Interface mutations in a minibinder directed at the toxin RelE

The starting design was a helical minibinder of 82 residues, modelled with its first two helices against a largely helical patch of the addiction module toxin RelE from Bacillota. All structures and binding effects were predicted by computation, and none was measured experimentally.

Target sequence: MELTYKNEKLRNLCENPKYNKELVTKYGIEVSKKLPRRIKELKSFNSLNDVPTNPPFRRHKLTGDRDNQFAISITNQYRLIFRQKENNIIIEDLKEIKIIEIMEVSKHYE

Starting binder sequence: SEEELEEYLFQILEEMVDVNDEIKDTQDEEEIEKLRKVIKKGEQALINGVSEETFEEIKKQILSLDYDSEKFKILKALVESR

Backbone model:
């Protein structure tokens, strides 16, 4: 899949090894190791349909205020929030979602 | 150098995450907590700046642990290579 980012800072955190120490400071060493791995894995899938719903990814659609957003697990404490690349039409078929926008790294509170 | 020491500690910490993932479902919670405390100490050292003294303390703590784990054997070899 093609990945885009909400902002340049988020792109640097996800893709640029120069920012690994900032990842440790903000999220800890486990995220600093696993987030770049999840990004590489996301790039390797053909469509959102191919991203597993079972561990370790636990891909699921968000509801409520985060409608049309999805999550995957990074660690037990953190998840990656993303959506289809915005256009005029919401794509219902996950096999057709091939470009996503990374929105945030979010902490689990459960 | 200080940069070299930080890169080495970062590598050690990444290996410790893999050890933790391997043992967390099979070991006593007390034994796993020993590893997690060392990980936390290493994270603080990366944030605050790694010194030789802090690095040697972390190294000693890792070497004092004993887990029946292939990844832990790799970690010990990494720690001992320096």
């Amino acid at each position: 899949m093609e990945l885009t980012y909400k902002n340049e800072k988020l792109r640097n955190l996800c893709e640029n090894p120069k920012y690994n120490k900032e990842l440790v400071t903000k999220y800890g060493i486990e995220v600093s190791k696993k987030l770049p791995r999840r990004i590489k894995e996301l790039k390797s899938f053909n469509s959102l349909n191919d991203v597993p719903t079972n561990p370790p990814f636990r891909r699921h659609k968000l509801t409520g205020d985060r409608d049309n957003q999805f999550a995957i697990s990074i660690t037990n404490q953190y998840r990656l929030i993303f959506r289809q690349k915005e256009n005029n039409i919401i794509i219902e078929d996950l096999k057709e979602i091939k470009i996503i926008e990374i929105m945030e790294v979010s902490k689990h509170y459960e | 150098s200080e940069e070299e020491l930080e890169e080495y500690l970062f590598q050690i910490l990444e290996e410790m995450v893999d050890v933790n993932d391997e043992i967390k479902d099979t070991q006593d919670e007390e034994e796993i907590e020993k590893l997690r405390k060392v990980i936390k100490k290493g994270e603080q050292a990366l944030i605050n700046g790694v010194s030789e003294e802090t690095f040697e303390e972390i190294k000693k703590q890792i070497l004092s642990l004993d887990y029946d784990s292939e990844k832990f054997k790799i970690l010990k070899a990494l720690v001992e290579s320096r």

In helix 1, the binder's Phe10, Leu13 and Val17 gathered around target Ile29. Its Glu6, Asp18 and Asp21 formed salt bridges with target Lys21, Lys33 and Lys34, respectively, and its Glu14 rested against target Lys33. From helix 2, Glu43, Leu46 and Ile47 reached target Ile29, Lys21 and Thr25, respectively. Each candidate was compared with the reference, the best design up to that point.

1. The first candidate had aspartate in place of Leu46, whose backbone was hydrogen-bonded to target Lys21. It was strongly disfavored by the calculation. No reliable binding arrangement emerged, suggesting that a short, charged side chain suited this position poorly despite the nearby lysine.

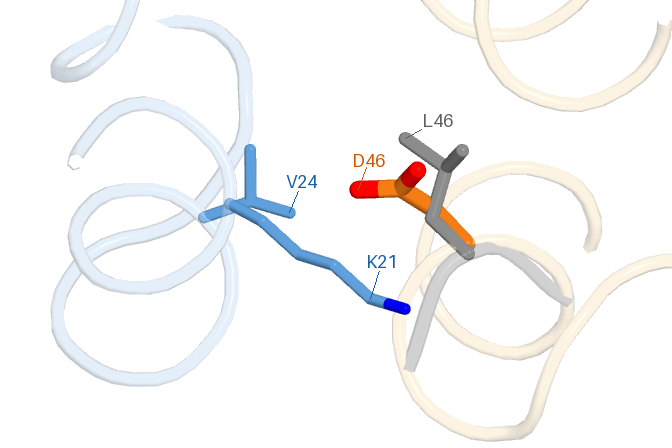
Aspartate (orange) in place of binder Leu46 (gray), superimposed on the reference pose, with target Lys21 and Val24 in blue. Each close-up shows one of several predicted models, with close polar atoms joined by dashes; a bond that most other predictions lack is treated as absent in the text.

2. Glutamate was introduced in place of Gln27, a binder loop residue without persistent target contact. The candidate was predicted to bind better and became the reference. Glu27 made no lasting contact either, so the contacts did not explain the gain, although added negative charge may have complemented the lysine-rich site from a distance.

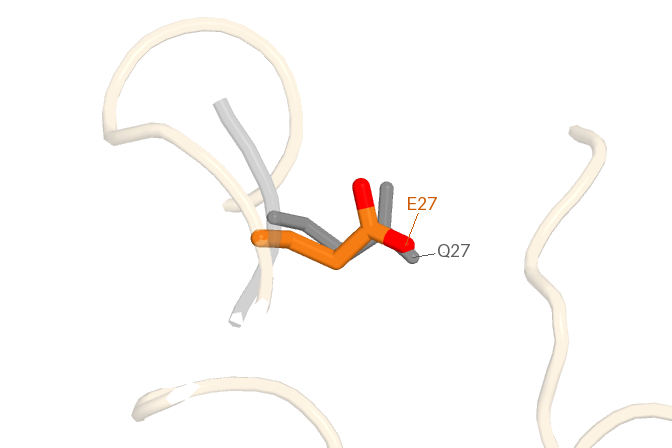
Glutamate in place of binder Gln27, with no target residue near enough to show.

3. Phenylalanine was tried in place of Tyr67, another binder loop residue that did not consistently touch the target. The modelled interface deteriorated, and tyrosine was kept. Phe67 likewise lacked a target partner, leaving the cost of removing the hydroxyl unexplained.

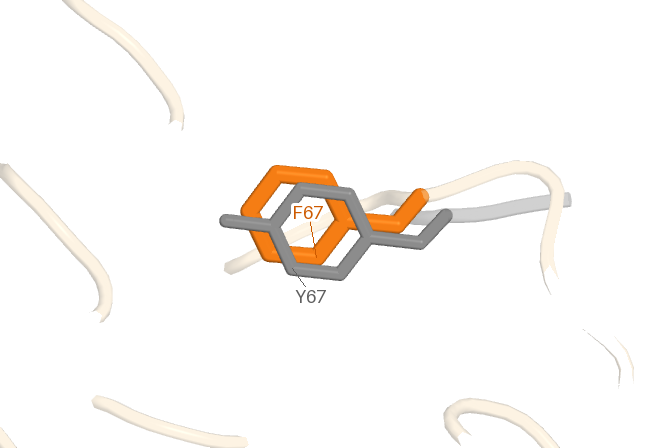
Phenylalanine in place of binder Tyr67, with no target residue in drawing range.

4. This candidate carried methionine in place of Val17, which lay against target Ile29, Glu30 and Lys33. It was predicted to bind far worse. The binder could no longer be placed with confidence, perhaps because the long, flexible side chain fitted poorly into a space suited to compact, nonpolar valine.

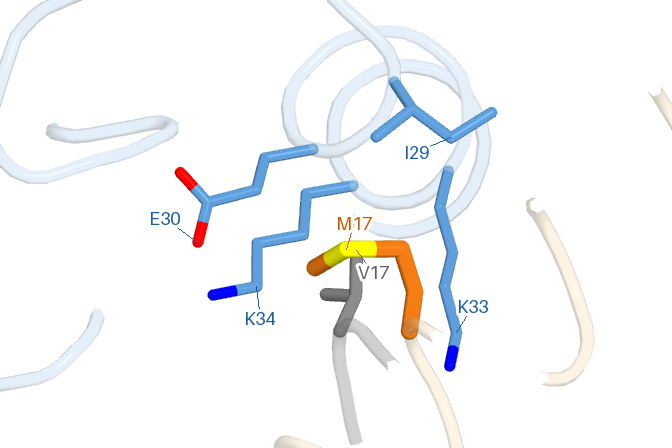
Methionine in place of binder Val17, beside target Ile29, Glu30, Lys33 and Lys34.

5. Threonine was put in place of Ile12, a residue of binder helix 1 with no sustained target contact. The calculation strongly disfavored the mutation and gave no dependable pose. No direct contact accounted for this, but a more polar residue with lower helix propensity may have unsettled the helix bearing much of the interface.

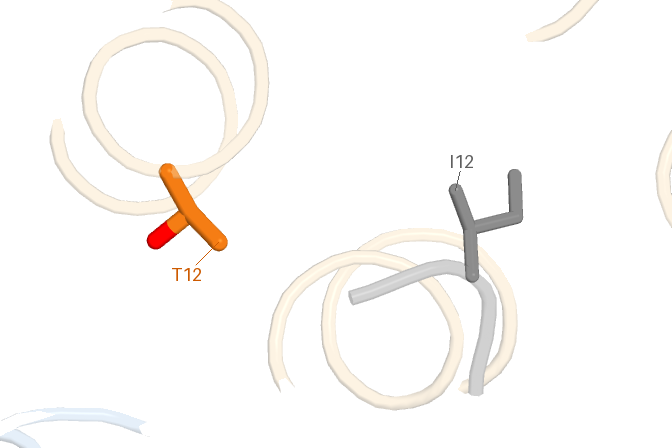
Threonine in place of binder Ile12, overlaid on the reference pose, with no target residue close enough to draw.

6. Valine was tested in place of Leu13, which touched target Ile29 from helix 1. The modelled interface deteriorated sharply, and the binder's position became uncertain. Valine is also hydrophobic, but it is shorter and branches closer to the backbone, so it probably could not reproduce the fit of leucine.

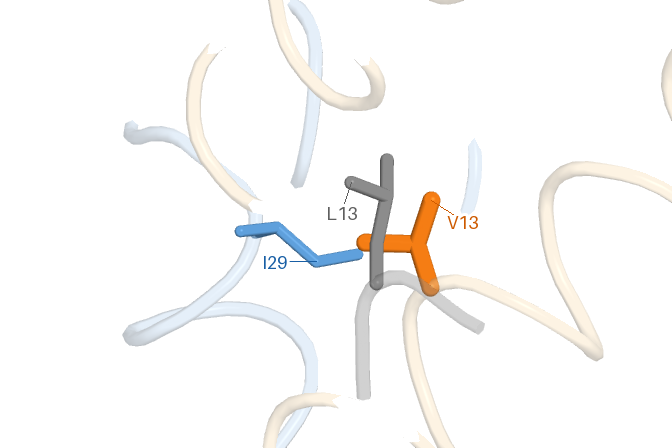
Valine in place of binder Leu13, next to target Ile29.

7. Tyrosine in place of Leu13 altered the same contact with target Ile29. This candidate was predicted to bind much worse and had no well-defined pose. Since both a smaller and a larger residue fared badly, the position appeared to depend on the size and shape of leucine.

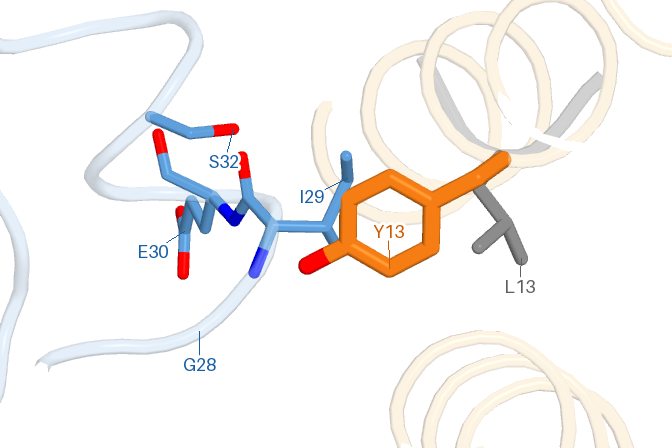
Tyrosine in place of binder Leu13, superimposed on the reference pose, with target Gly28, Ile29, Glu30 and Ser32.

8. In helix 2, phenylalanine was introduced in place of Ile47, which rested on target Thr25. The mutation was heavily disfavored by the calculation. Phe47 still touched that threonine, so the contacts offered no explanation, though a rigid ring may have been harder to accommodate there.

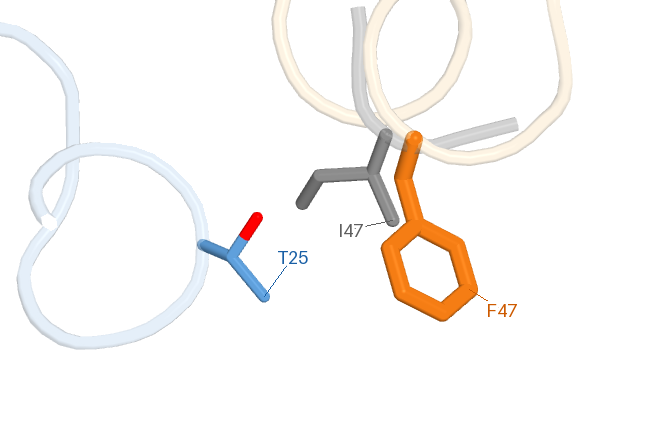
Phenylalanine in place of binder Ile47, beside target Thr25.

9. The next candidate had tyrosine in place of Phe10, whose ring lay against target Asn20, Val24 and Ile29. The modelled interface improved, and the mutation joined Glu27 in the reference. Tyr10 kept those contacts and also met target Ser32, forming a hydrogen bond with it. The hydroxyl probably supplied a polar anchor while the ring preserved the existing packing.

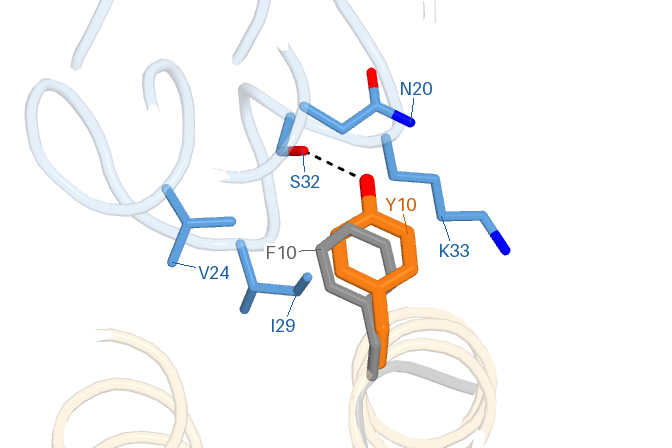
Tyrosine in place of binder Phe10, among target Asn20, Val24, Ile29, Ser32 and Lys33.

10. Glutamine was put in place of Asp18, the binder's salt-bridge partner for target Lys33. Predicted binding was far worse, and no convincing complex was obtained. A neutral amide can form hydrogen bonds but not an ion pair, so loss of the charge was a likely cause.

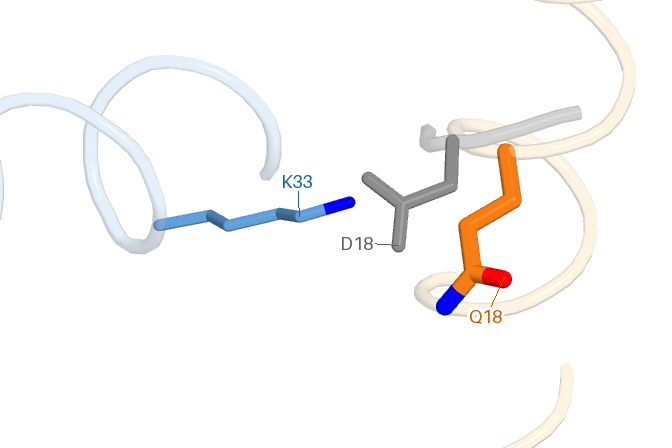
Glutamine in place of binder Asp18, near target Lys33.

11. Tyrosine was tried in place of Val17, amid target Ile29, Glu30 and Lys33. The calculation disfavored it by a wide margin and could not settle on a binding mode. Like methionine, the aromatic side chain was probably too large for the space that valine occupied.

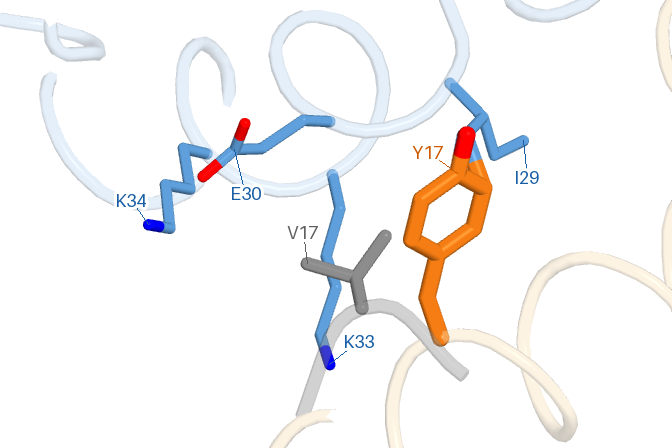
Tyrosine in place of binder Val17, with target Ile29, Glu30, Lys33 and Lys34.

12. Asparagine in place of Val17 changed the same packing against target Ile29, Glu30 and Lys33. The modelled interface deteriorated greatly, leaving no trustworthy pose. Asparagine is near valine in size but polar, so the substitutions at this position together suggested a need for both compactness and hydrophobicity.

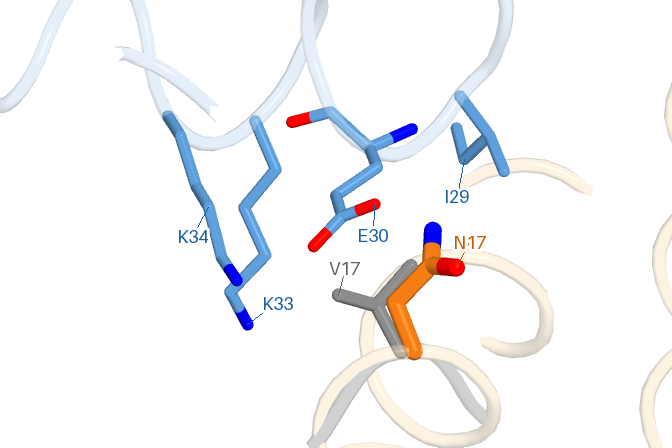
Asparagine in place of binder Val17, overlaid on the reference pose, with target Ile29, Glu30, Lys33 and Lys34.

13. This candidate carried isoleucine in place of Tyr10, which touched target Asn20, Val24 and Ile29 and was hydrogen-bonded to target Ser32. It was predicted to bind worse, so tyrosine stayed. Ile10 touched only target Lys21. Elsewhere, binder Glu43 lost contact with target Val24, and binder Leu46 lost its backbone hydrogen bond to target Lys21. An aromatic ring here therefore seemed to help seat both helices.

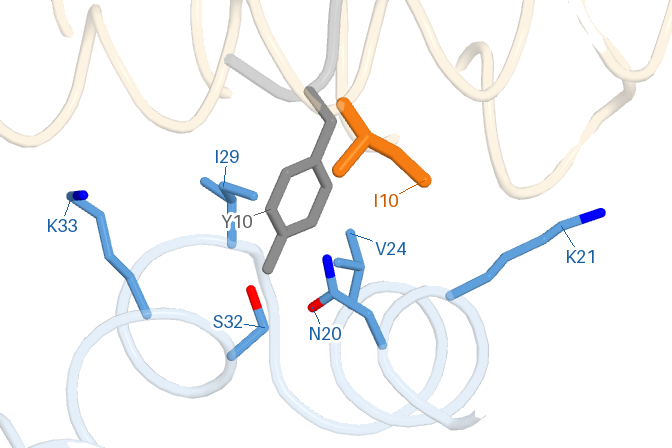
Isoleucine in place of binder Tyr10, among target Asn20, Lys21, Val24, Ile29, Ser32 and Lys33.

14. Tyrosine was introduced in place of Leu46, which in the reference still made its backbone hydrogen bond to target Lys21. The candidate was favored by the calculation and became the reference. That bond gave way to packing of Tyr46 against target Lys21 and Val24, and binder Ile47 also gained contact with target Val24. The broad ring plausibly covered the valine and the hydrocarbon stem of the lysine, surfaces poorly matched by aspartate.

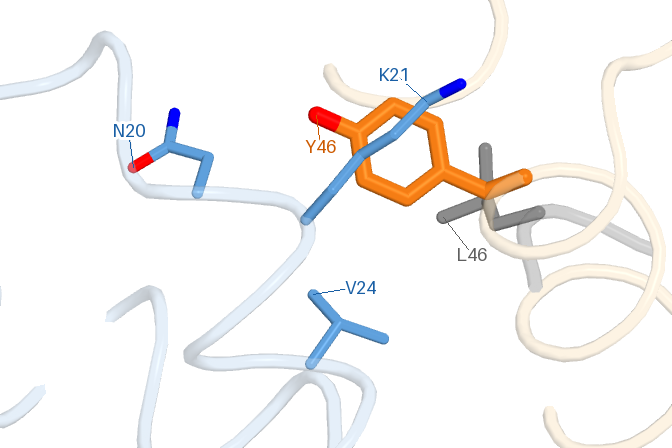
Tyrosine in place of binder Leu46, beside target Asn20, Lys21 and Val24.

15. Alanine was tested in place of Ser64, which sat in binder helix 3 without regular target contact. Predicted binding was essentially unchanged, and the reference was retained. Ala64 did not engage the target either, consistent with a small change outside the interface.

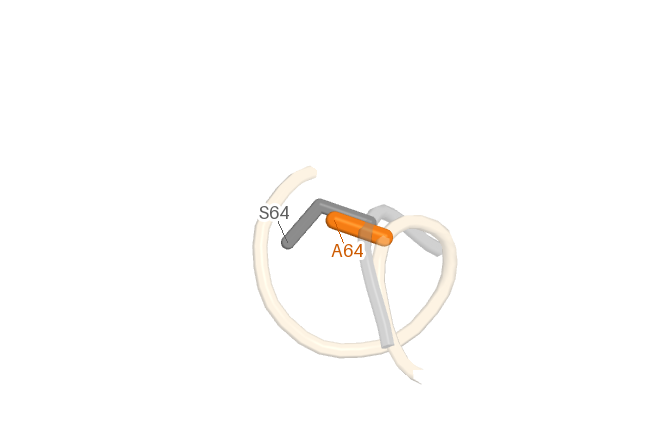
Alanine in place of binder Ser64, with no target residue near enough to appear.

16. Asparagine was put in place of Asp68, a binder loop residue with no stable target partner. The modelled interface was about as good as before, and the mutation was not adopted. Asn68 also made no persistent contact, so this particular charge appeared to matter little.

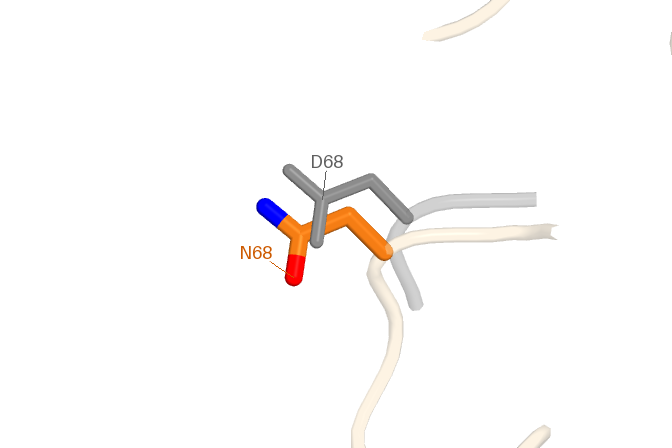
Asparagine in place of binder Asp68, with no target residue within drawing distance.

The best design was candidate 14, which combined tyrosine in place of Phe10, glutamate in place of Gln27 and tyrosine in place of Leu46. It was predicted to bind far better than the starting design, and its interface was modelled with confidence.

Final binder sequence: SEEELEEYLYQILEEMVDVNDEIKDTEDEEEIEKLRKVIKKGEQAYINGVSEETFEEIKKQILSLDYDSEKFKILKALVESR

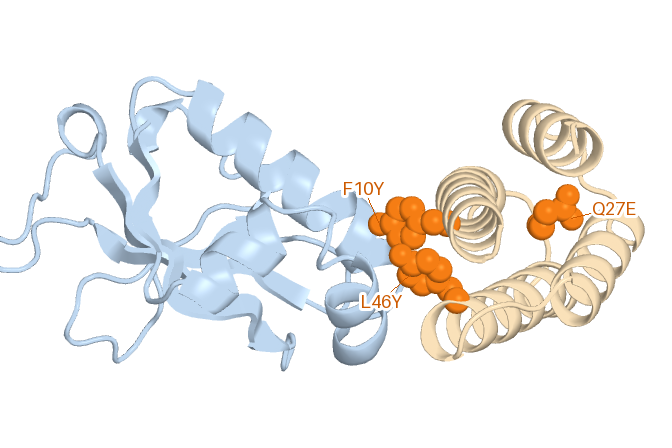
The whole final complex, with the target pale blue, the binder pale orange and the binder's mutated Tyr10, Glu27 and Tyr46 side chains as orange spheres.

Taken together, the predictions favored a closely fitted nonpolar cluster around target Ile29, with leucine at binder position 13, valine at 17 and an aromatic ring at 10, preferably a tyrosine able to hydrogen-bond to target Ser32. On helix 2 they favored tyrosine at 46 against target Lys21 and Val24, and isoleucine at 47 against target Val24 and Thr25. Around this cluster, acidic residues met the target's lysines. Binder Asp18, paired with target Lys33, had the most direct support. The salt bridges of binder Glu6 and Asp21 persisted, as did the hydrogen bond from binder Glu43 to the backbone of target Ile29, but these positions were never varied. Outside the interface, glutamate was preferred to glutamine at 27.

The binder changes to avoid, according to the predictions, were resizing Leu13, making Val17 larger or polar, neutralizing Asp18, removing the ring at 10, and placing aspartate at 46 or phenylalanine at 47. The calculation also favored keeping binder Ile12 and Tyr67, even though neither consistently touched the target.